Shaping a minibinder against a bacterial DUF433 protein

This site on a bacterial DUF433 domain-containing protein poses a problem of mixed chemistry. Its helices display leucines and alanines alongside charged side chains, with loops at the edges. A binder must cover the oily surface without stranding charges away from water or a partner.

Target sequence: MATLNSVVQTDPEILGGTPVFRGTRVPVKNLLDYLAAGDSLDQFLDDFPTVKREQAIAALELARDLLTAGAHPAR

The starting design, a helical minibinder of 79 residues: SPLVDAFLNAIKSGSAEVIKRVMKGFSDDQANLLISMAESAIEGVKADKGPSKELSATKVFILKALKTIIERIFKRYQQ

Co-folded model of the target and the binder:
């Protein structure tokens, strides 16, 4: 999806192809791990200042879309 | 999906107390449904013929991360 490509980047030279926020070396998984551990979105952004708030929110919305759209593979 | 919304809204709060309260309110069936939805989404992406291999791998990576996080949260608050 175009929205996913605009927020997330994969590059073999960046963490072995681990998905990162576009324009950064910060894995998208790091955001999810922070939030799951009970850390705030603000704490994550403070720790990873190259990630913008709108990118983090967009990644969470993409995760929601993937989770719900994948339950209907035919779309 | 109200279940997915409840889960993600709890995660987005960034509060262990909110996450704990919300997740303890889920039944075992609801927890298993979230995990099943993540598993189904992974299989759906793998079967999808539209996206590039790189895009599909990214989707699978994100979904696997979500599944692992769901499992860890429910293990933490169910036991």
């Amino acid at each position: 999806m175009a929205t996913l490509n605009s927020v997330v980047q994969t590059d073999p030279e960046i963490l072995g192809g681990t998905p990162v926020f576009r324009g950064t070396r910060v894995p998208v998984k790091n955001l999810l791990d922070y939030l799951a551990a009970g850390d705030s979105l603000d704490q994550f952004l403070d720790d990873f200042p190259t990630v913008k708030r709108e990118q983090a929110i967009a990644a969470l919305e993409l995760a929601r879309d993937l989770l719900t759209a994948g339950a209907h593979p035919a779309r | 999906s109200p279940l997915v919304d409840a889960f993600l809204n709890a995660i987005k709060s960034g509060s262990a107390e909110v996450i704990k309260r919300v997740m303890k309110g889920f039944s075992d069936d609801q927890a298993n449904l979230l995990i099943s939805m993540a598993e189904s989404a992974i299989e759906g992406v793998k079967a999808d013929k539209g996206p590039s291999k790189e895009l599909s791998a990214t989707k699978v990576f994100i979904l696997k991360a979500l599944k692992t996080i769901i499992e860890r949260i429910f293990k933490r608050y169910q036991q």

All structures here are computed, and the effect of each change is inferred from those predictions rather than measured. Each step alters the baseline, meaning the best binder so far, and is compared with it.

Do L8F and L55T make this binder stickier to the target? Yes, it is predicted to be stickier. On binder helix 1, L8 lies against target R64, while F8 reaches target A63 as well. On helix 4, position 55 touches target L4 before and after. The ring's broader coverage is a plausible cause, though the changes are not tested separately. Both enter the baseline.

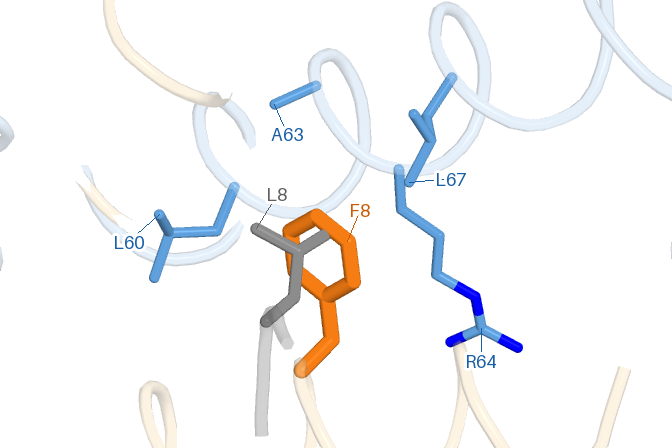
L8F beside target L60, A63, R64 and L67, with the old side chain gray, the new one orange and target residues blue. These views use one predicted model apiece and draw its polar contacts as dashes; a bond that most other predictions lack is treated as absent in the text.

Could D28E and P51E give the binder a tighter hold on the target? No, the predicted hold stays similar. Position 28 on helix 3 and position 51 in a loop make no lasting contact in either form, so the glutamates probably just face water. The baseline stays.

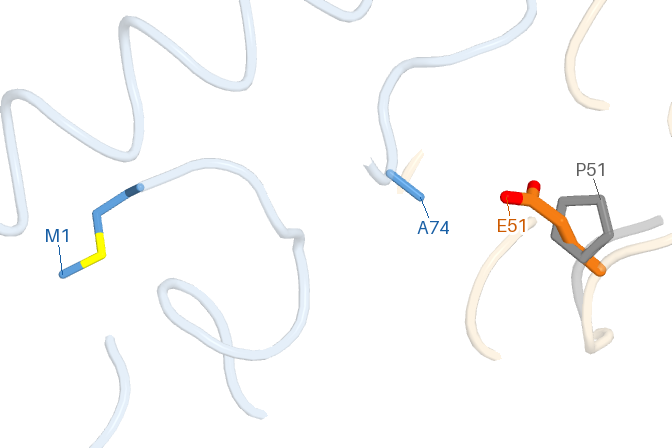
P51E with target M1 and A74.

What do I11L, A31W and I73F do to binding? They greatly strengthen predicted binding. On helix 1, I11 touches target L60, whereas L11 spans target L35 and L60. On helix 4, I73 only grazes target L35, but F73 rests on both L35 and A36. Position 31 on helix 3 stays out of contact.

Nearby, binder R72 gains a salt bridge to target D33, and binder R76 a hydrogen bond to the backbone of target A36. Enclosing target L35 between two nonpolar side chains may explain the gain, although no change can be credited alone. All three are carried forward.

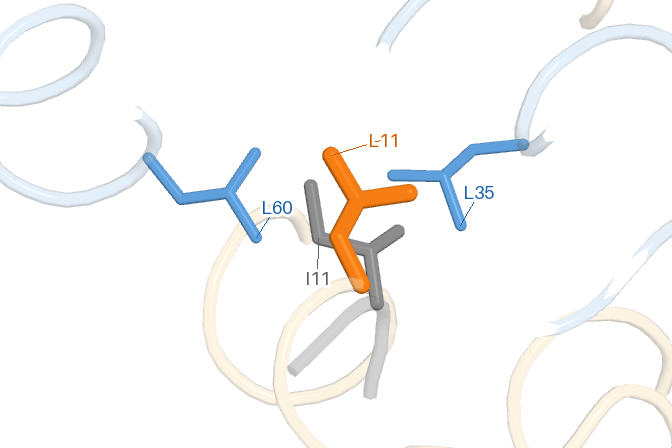
I11L with target L35 and L60.

Might the variant with S15R and R76H be expected to bind the target more poorly? No; binding should be similar. Binder loop residue S15 brushes target S40, while R15 finds no regular partner. On helix 4, H76 gives up arginine's hydrogen bond to target A36, and a backbone hydrogen bond appears between binder G14 and target L41. The lost bond may be dispensable, or offset by the new one. Neither change is kept.

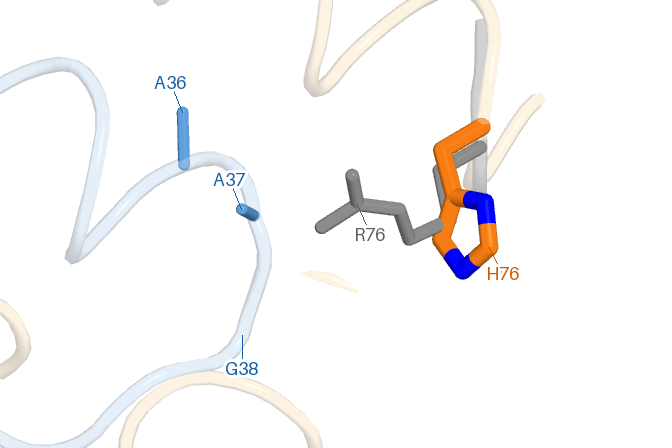
R76H with target A36, A37 and G38.

What's the effect of L11Y and K59M on predicted binding? Negative. Binder Y11 keeps target L35 but loses L60. On helix 4, K59 lies along target L4 and L66, while M59 retains only L66. Tyrosine may fit poorly where leucine bridges two target leucines, and lysine's long carbon chain can be useful packing despite its charged tip. The baseline is unchanged.

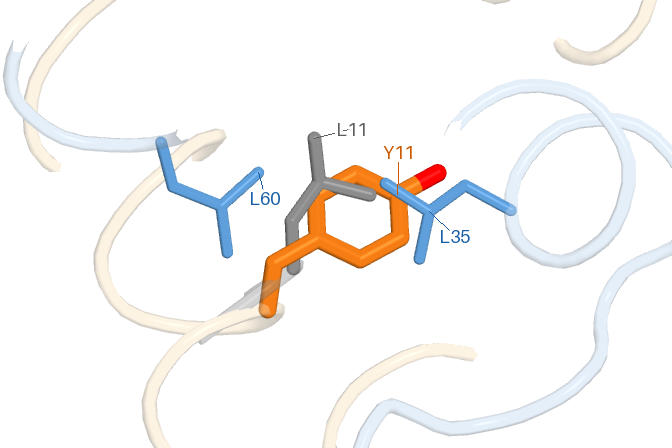
L11Y with target L35 and L60.

Suppose I62N and F73I were present. Would this become a poorer binder? Yes, a far poorer one is predicted. In the baseline, helix 4 sets I62 against target A63 and L66, and F73 against target L35 and A36. The variant cannot be placed reliably, so its contacts are unknown. Since earlier designs dock with I73, suspicion falls on N62, whose amide would be costly to bury on a nonpolar surface, though losing the ring may add to the harm. Both are dropped.

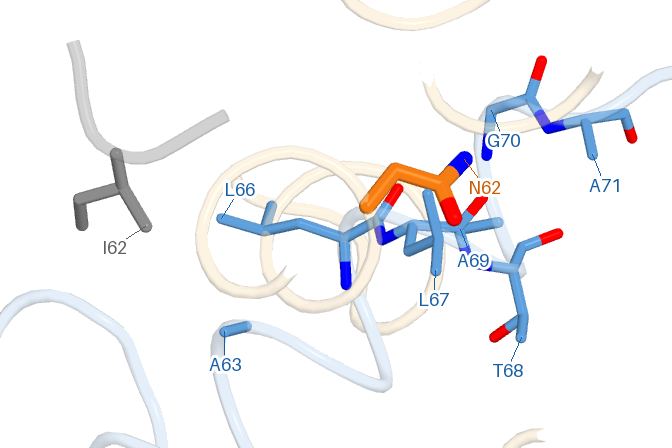
I62N, overlaid on the baseline's pose, near target A63, L66, L67 and G70.

Do A65I, F73Y and R76F make this binder stickier? No, it is modelled as less sticky. All three lie on helix 4. I65 keeps alanine's contact with target K29 and adds L32. Y73 preserves the ring's packing and adds a hydrogen bond to the backbone of target L35, while F76 loses the bond to target A36. Binder R72 also loses its salt bridge to target D33. The added bulk may unsettle the helix enough to outweigh the new contacts. The baseline stands.

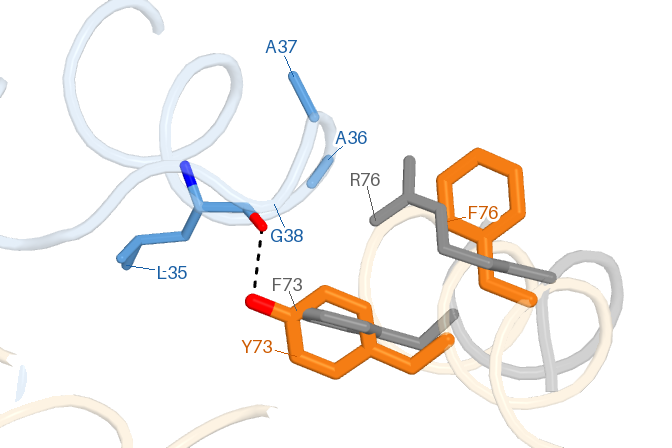
F73Y and R76F with target L35, A36, A37 and G38.

Could M37I and I69A give the binder a tighter hold? Yes, a tighter hold is predicted. Each new residue actually touches less: I37 on helix 3 keeps target L67 but loses A71, and A69 on helix 4 keeps target L32 but loses A36. However, binder F61, L63 and L66 gain contacts with target T18, L67 and L32, respectively. Perhaps the shorter side chains let helix 4 settle more snugly. The pair joins the baseline.

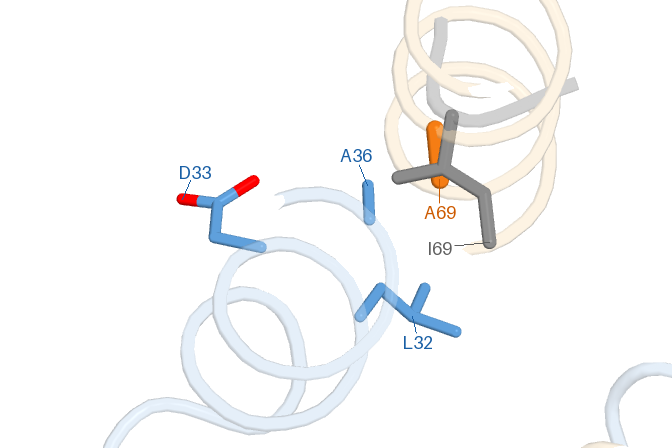
I69A with target L32, D33 and A36.

What do K59I and L63F do to binding? They weaken it in the prediction. These helix 4 positions keep their partners, target L4 and L66 for position 59 and target L66 and L67 for position 63, so their own contacts do not explain the result. Elsewhere, binder D5 loses its salt bridge to target R64, and binder E54 its hydrogen bond to target T10, suggesting that the new shapes disturb the wider fit. Neither is retained.

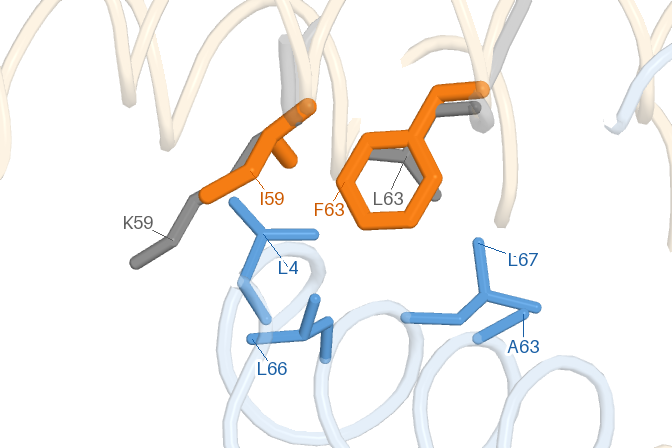
L63F and K59I with target L4, A63, L66 and L67.

Might the variant with A16S and S40E be expected to bind more poorly? No; similar binding is expected. On helix 2, position 16 skims target G38 and S40 with either side chain. On helix 3, binder S40 rests on target A71, whereas E40 only brushes target G70 and A71. These peripheral positions seem to tolerate polar groups, and the baseline stays.

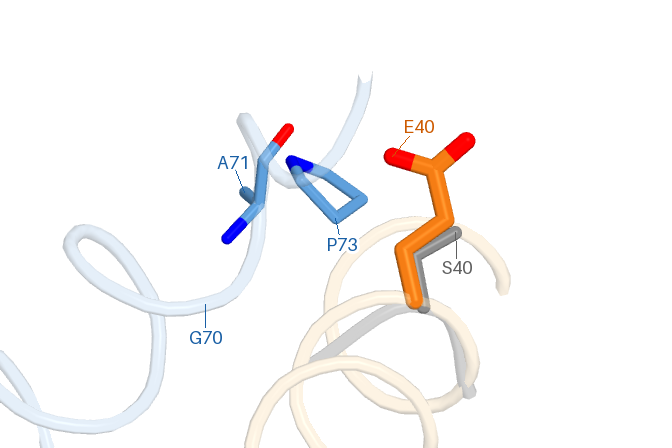
Binder S40E with target G70, A71 and P73.

What's the effect of I19Y, V45Q and T55M on computed binding? Negative. On helix 2, I19 hardly reaches the target, while Y19 lies against its loop and hydrogen bonds to the backbone of target L35, G38 and D39. Binder M55 firms up a now faint contact with target L4, and position 45 on helix 3 remains out of contact. Binder E54 loses its bond to target T10, and binder K12 approaches the like charge of target R64. These costs may outweigh the gains, but the cause is unclear. All three are discarded.

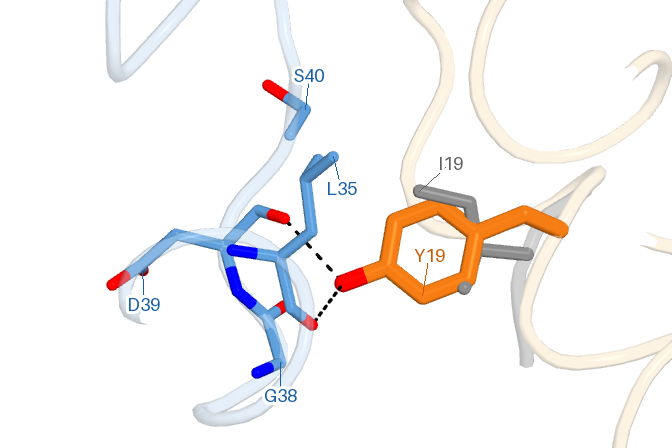
I19Y with target L35, G38, D39 and S40.

Suppose L11H, I62M and A69L were present. Would this become a poorer binder? Yes, a much poorer one, by prediction. The more polar H11 keeps target L35 but loses L60, as tyrosine does. M62 extends beyond target L66 to V8 and L62, and L69 moves from target L32 to L35 and A36. A broken nonpolar bridge and crowding beneath helix 4 could both contribute. The baseline is kept.

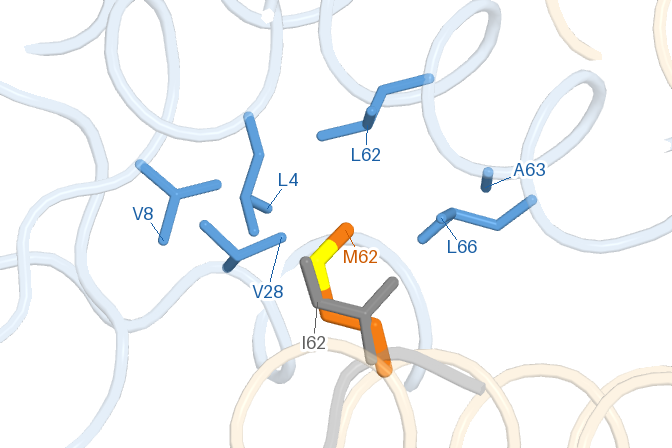
I62M with target L4, V8, V28, L62, A63 and L66.

Do F8D and K59T make this binder stickier? No, it is predicted to be far less sticky. Binder F8 covers target L60, A63 and R64, and binder K59 lies on target L4 and L66. Neither replacement keeps a stable contact, and the binder docks differently. A short, charged aspartate is probably a poor substitute for a ring on this patch, and threonine lacks lysine's reach. Neither is adopted.

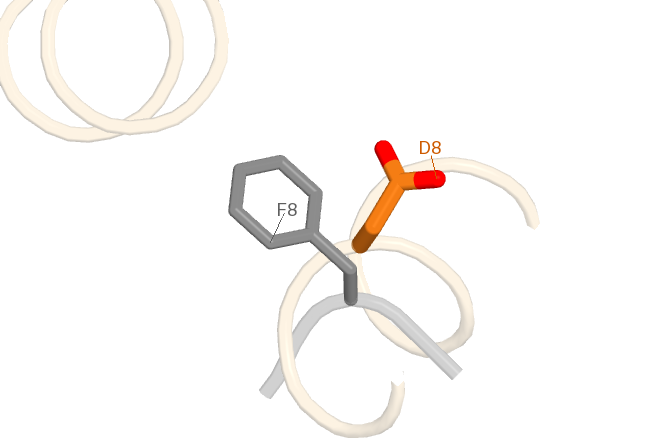
F8D, with the baseline binder overlaid on the new pose and no target residue near enough to draw.

Could S40E and T58I give the binder a tighter hold? No, the modelled hold stays similar. Binder E40 again loosens the contact with target A71. On helix 4, I58 keeps threonine's contacts with target L4 and P19 and adds T10. Both side chains branch close to the backbone, so shape may matter more here than the hydroxyl. The baseline does not change.

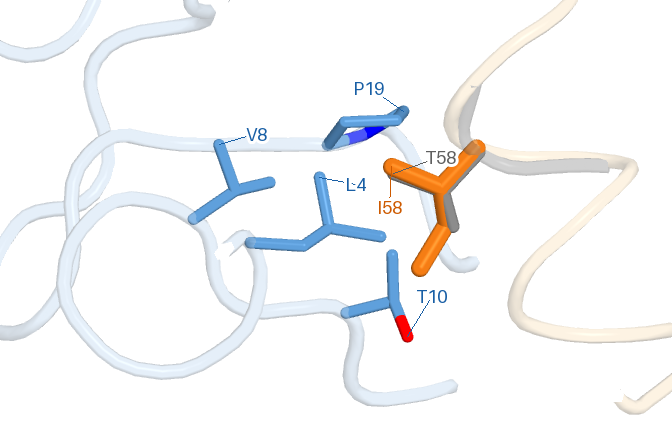
T58I with target L4, V8, T10 and P19.

What do L11F, S40F and R72Y do to binding? They sharply weaken predicted binding. In the baseline, L11 bridges target L35 and L60, binder S40 meets target A71, and binder R72 pairs with target D33 while leaning on A36. No dependable arrangement emerges for the variant. The three rings may crowd the interface, and tyrosine cannot replace arginine's charge, but these effects cannot be separated. None is kept.

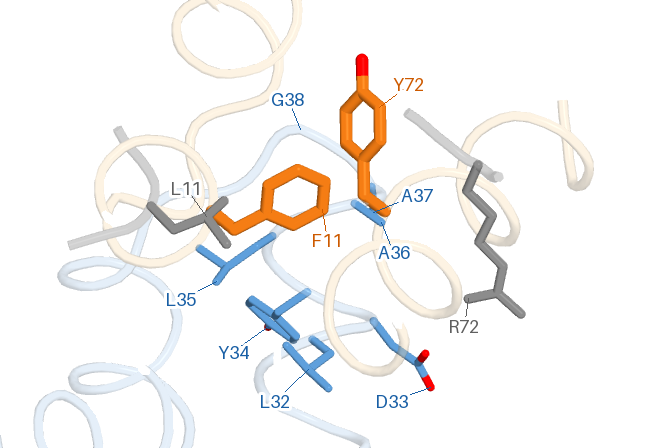
L11F and R72Y, overlaid on the baseline's pose, with target L32 through G38.

Might the variant with N32D and P51E be expected to bind more poorly? No; predicted binding is about the same. Neither position 32 on helix 3 nor loop position 51 engages the target before or after, so the added charges presumably remain in water. The baseline stays.

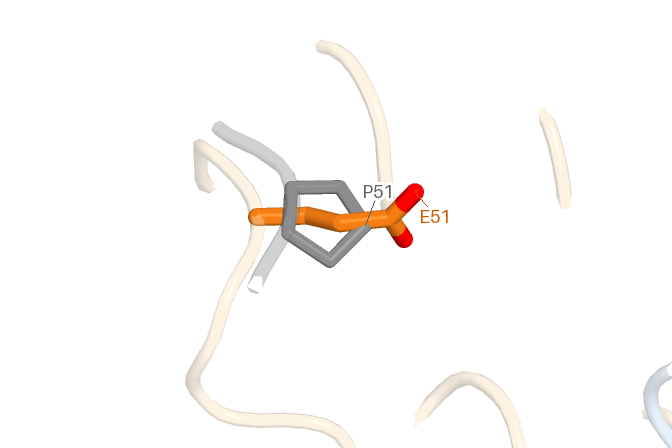
P51E, with no target residue close enough to show.

The best design overall carries L8F, I11L, A31W, M37I, L55T, I69A and I73F, and is predicted to bind far better than the start, with a confidently modelled interface.

Its sequence: SPLVDAFFNALKSGSAEVIKRVMKGFSDDQWNLLISIAESAIEGVKADKGPSKETSATKVFILKALKTAIERFFKRYQQ

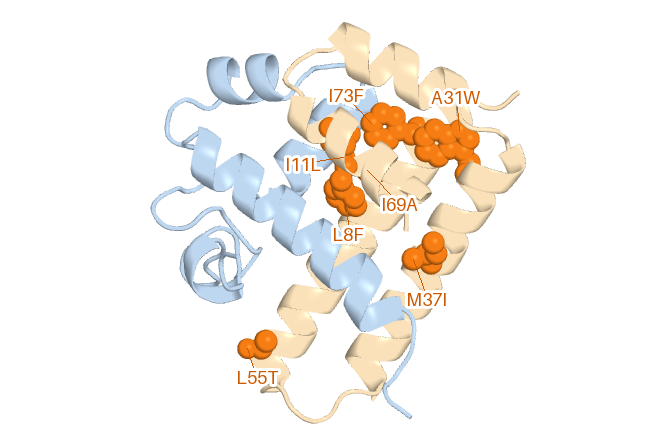
The final complex, with the target pale blue, the binder pale orange and side chains that differ from the start as orange spheres.

The predictions favor a closely fitted nonpolar face on binder helices 1 and 4. Helix 1 offers an aromatic F8 to target L60, A63 and R64, and a leucine at 11 to target L35 and L60. Helix 4 places aliphatic I62 and the long chain of K59 on target L66, a small A69 on target L32, and aromatic F73 on target L35 and A36. From helix 3, I37 adds cover for target L67. Around this core, binder D5, K12 and R72 pair with target R64, E61 and D33, respectively.

Because changes come in groups, the warnings are inferences. The predictions disfavor variants with polar residues at binder positions 8 or 62, rings at 11, replacements for K59 or R72, or added bulk at 63, 65 or 69. Acidic changes away from the interface make little difference, and extra contacts are no guarantee of better predicted binding if the existing fit suffers.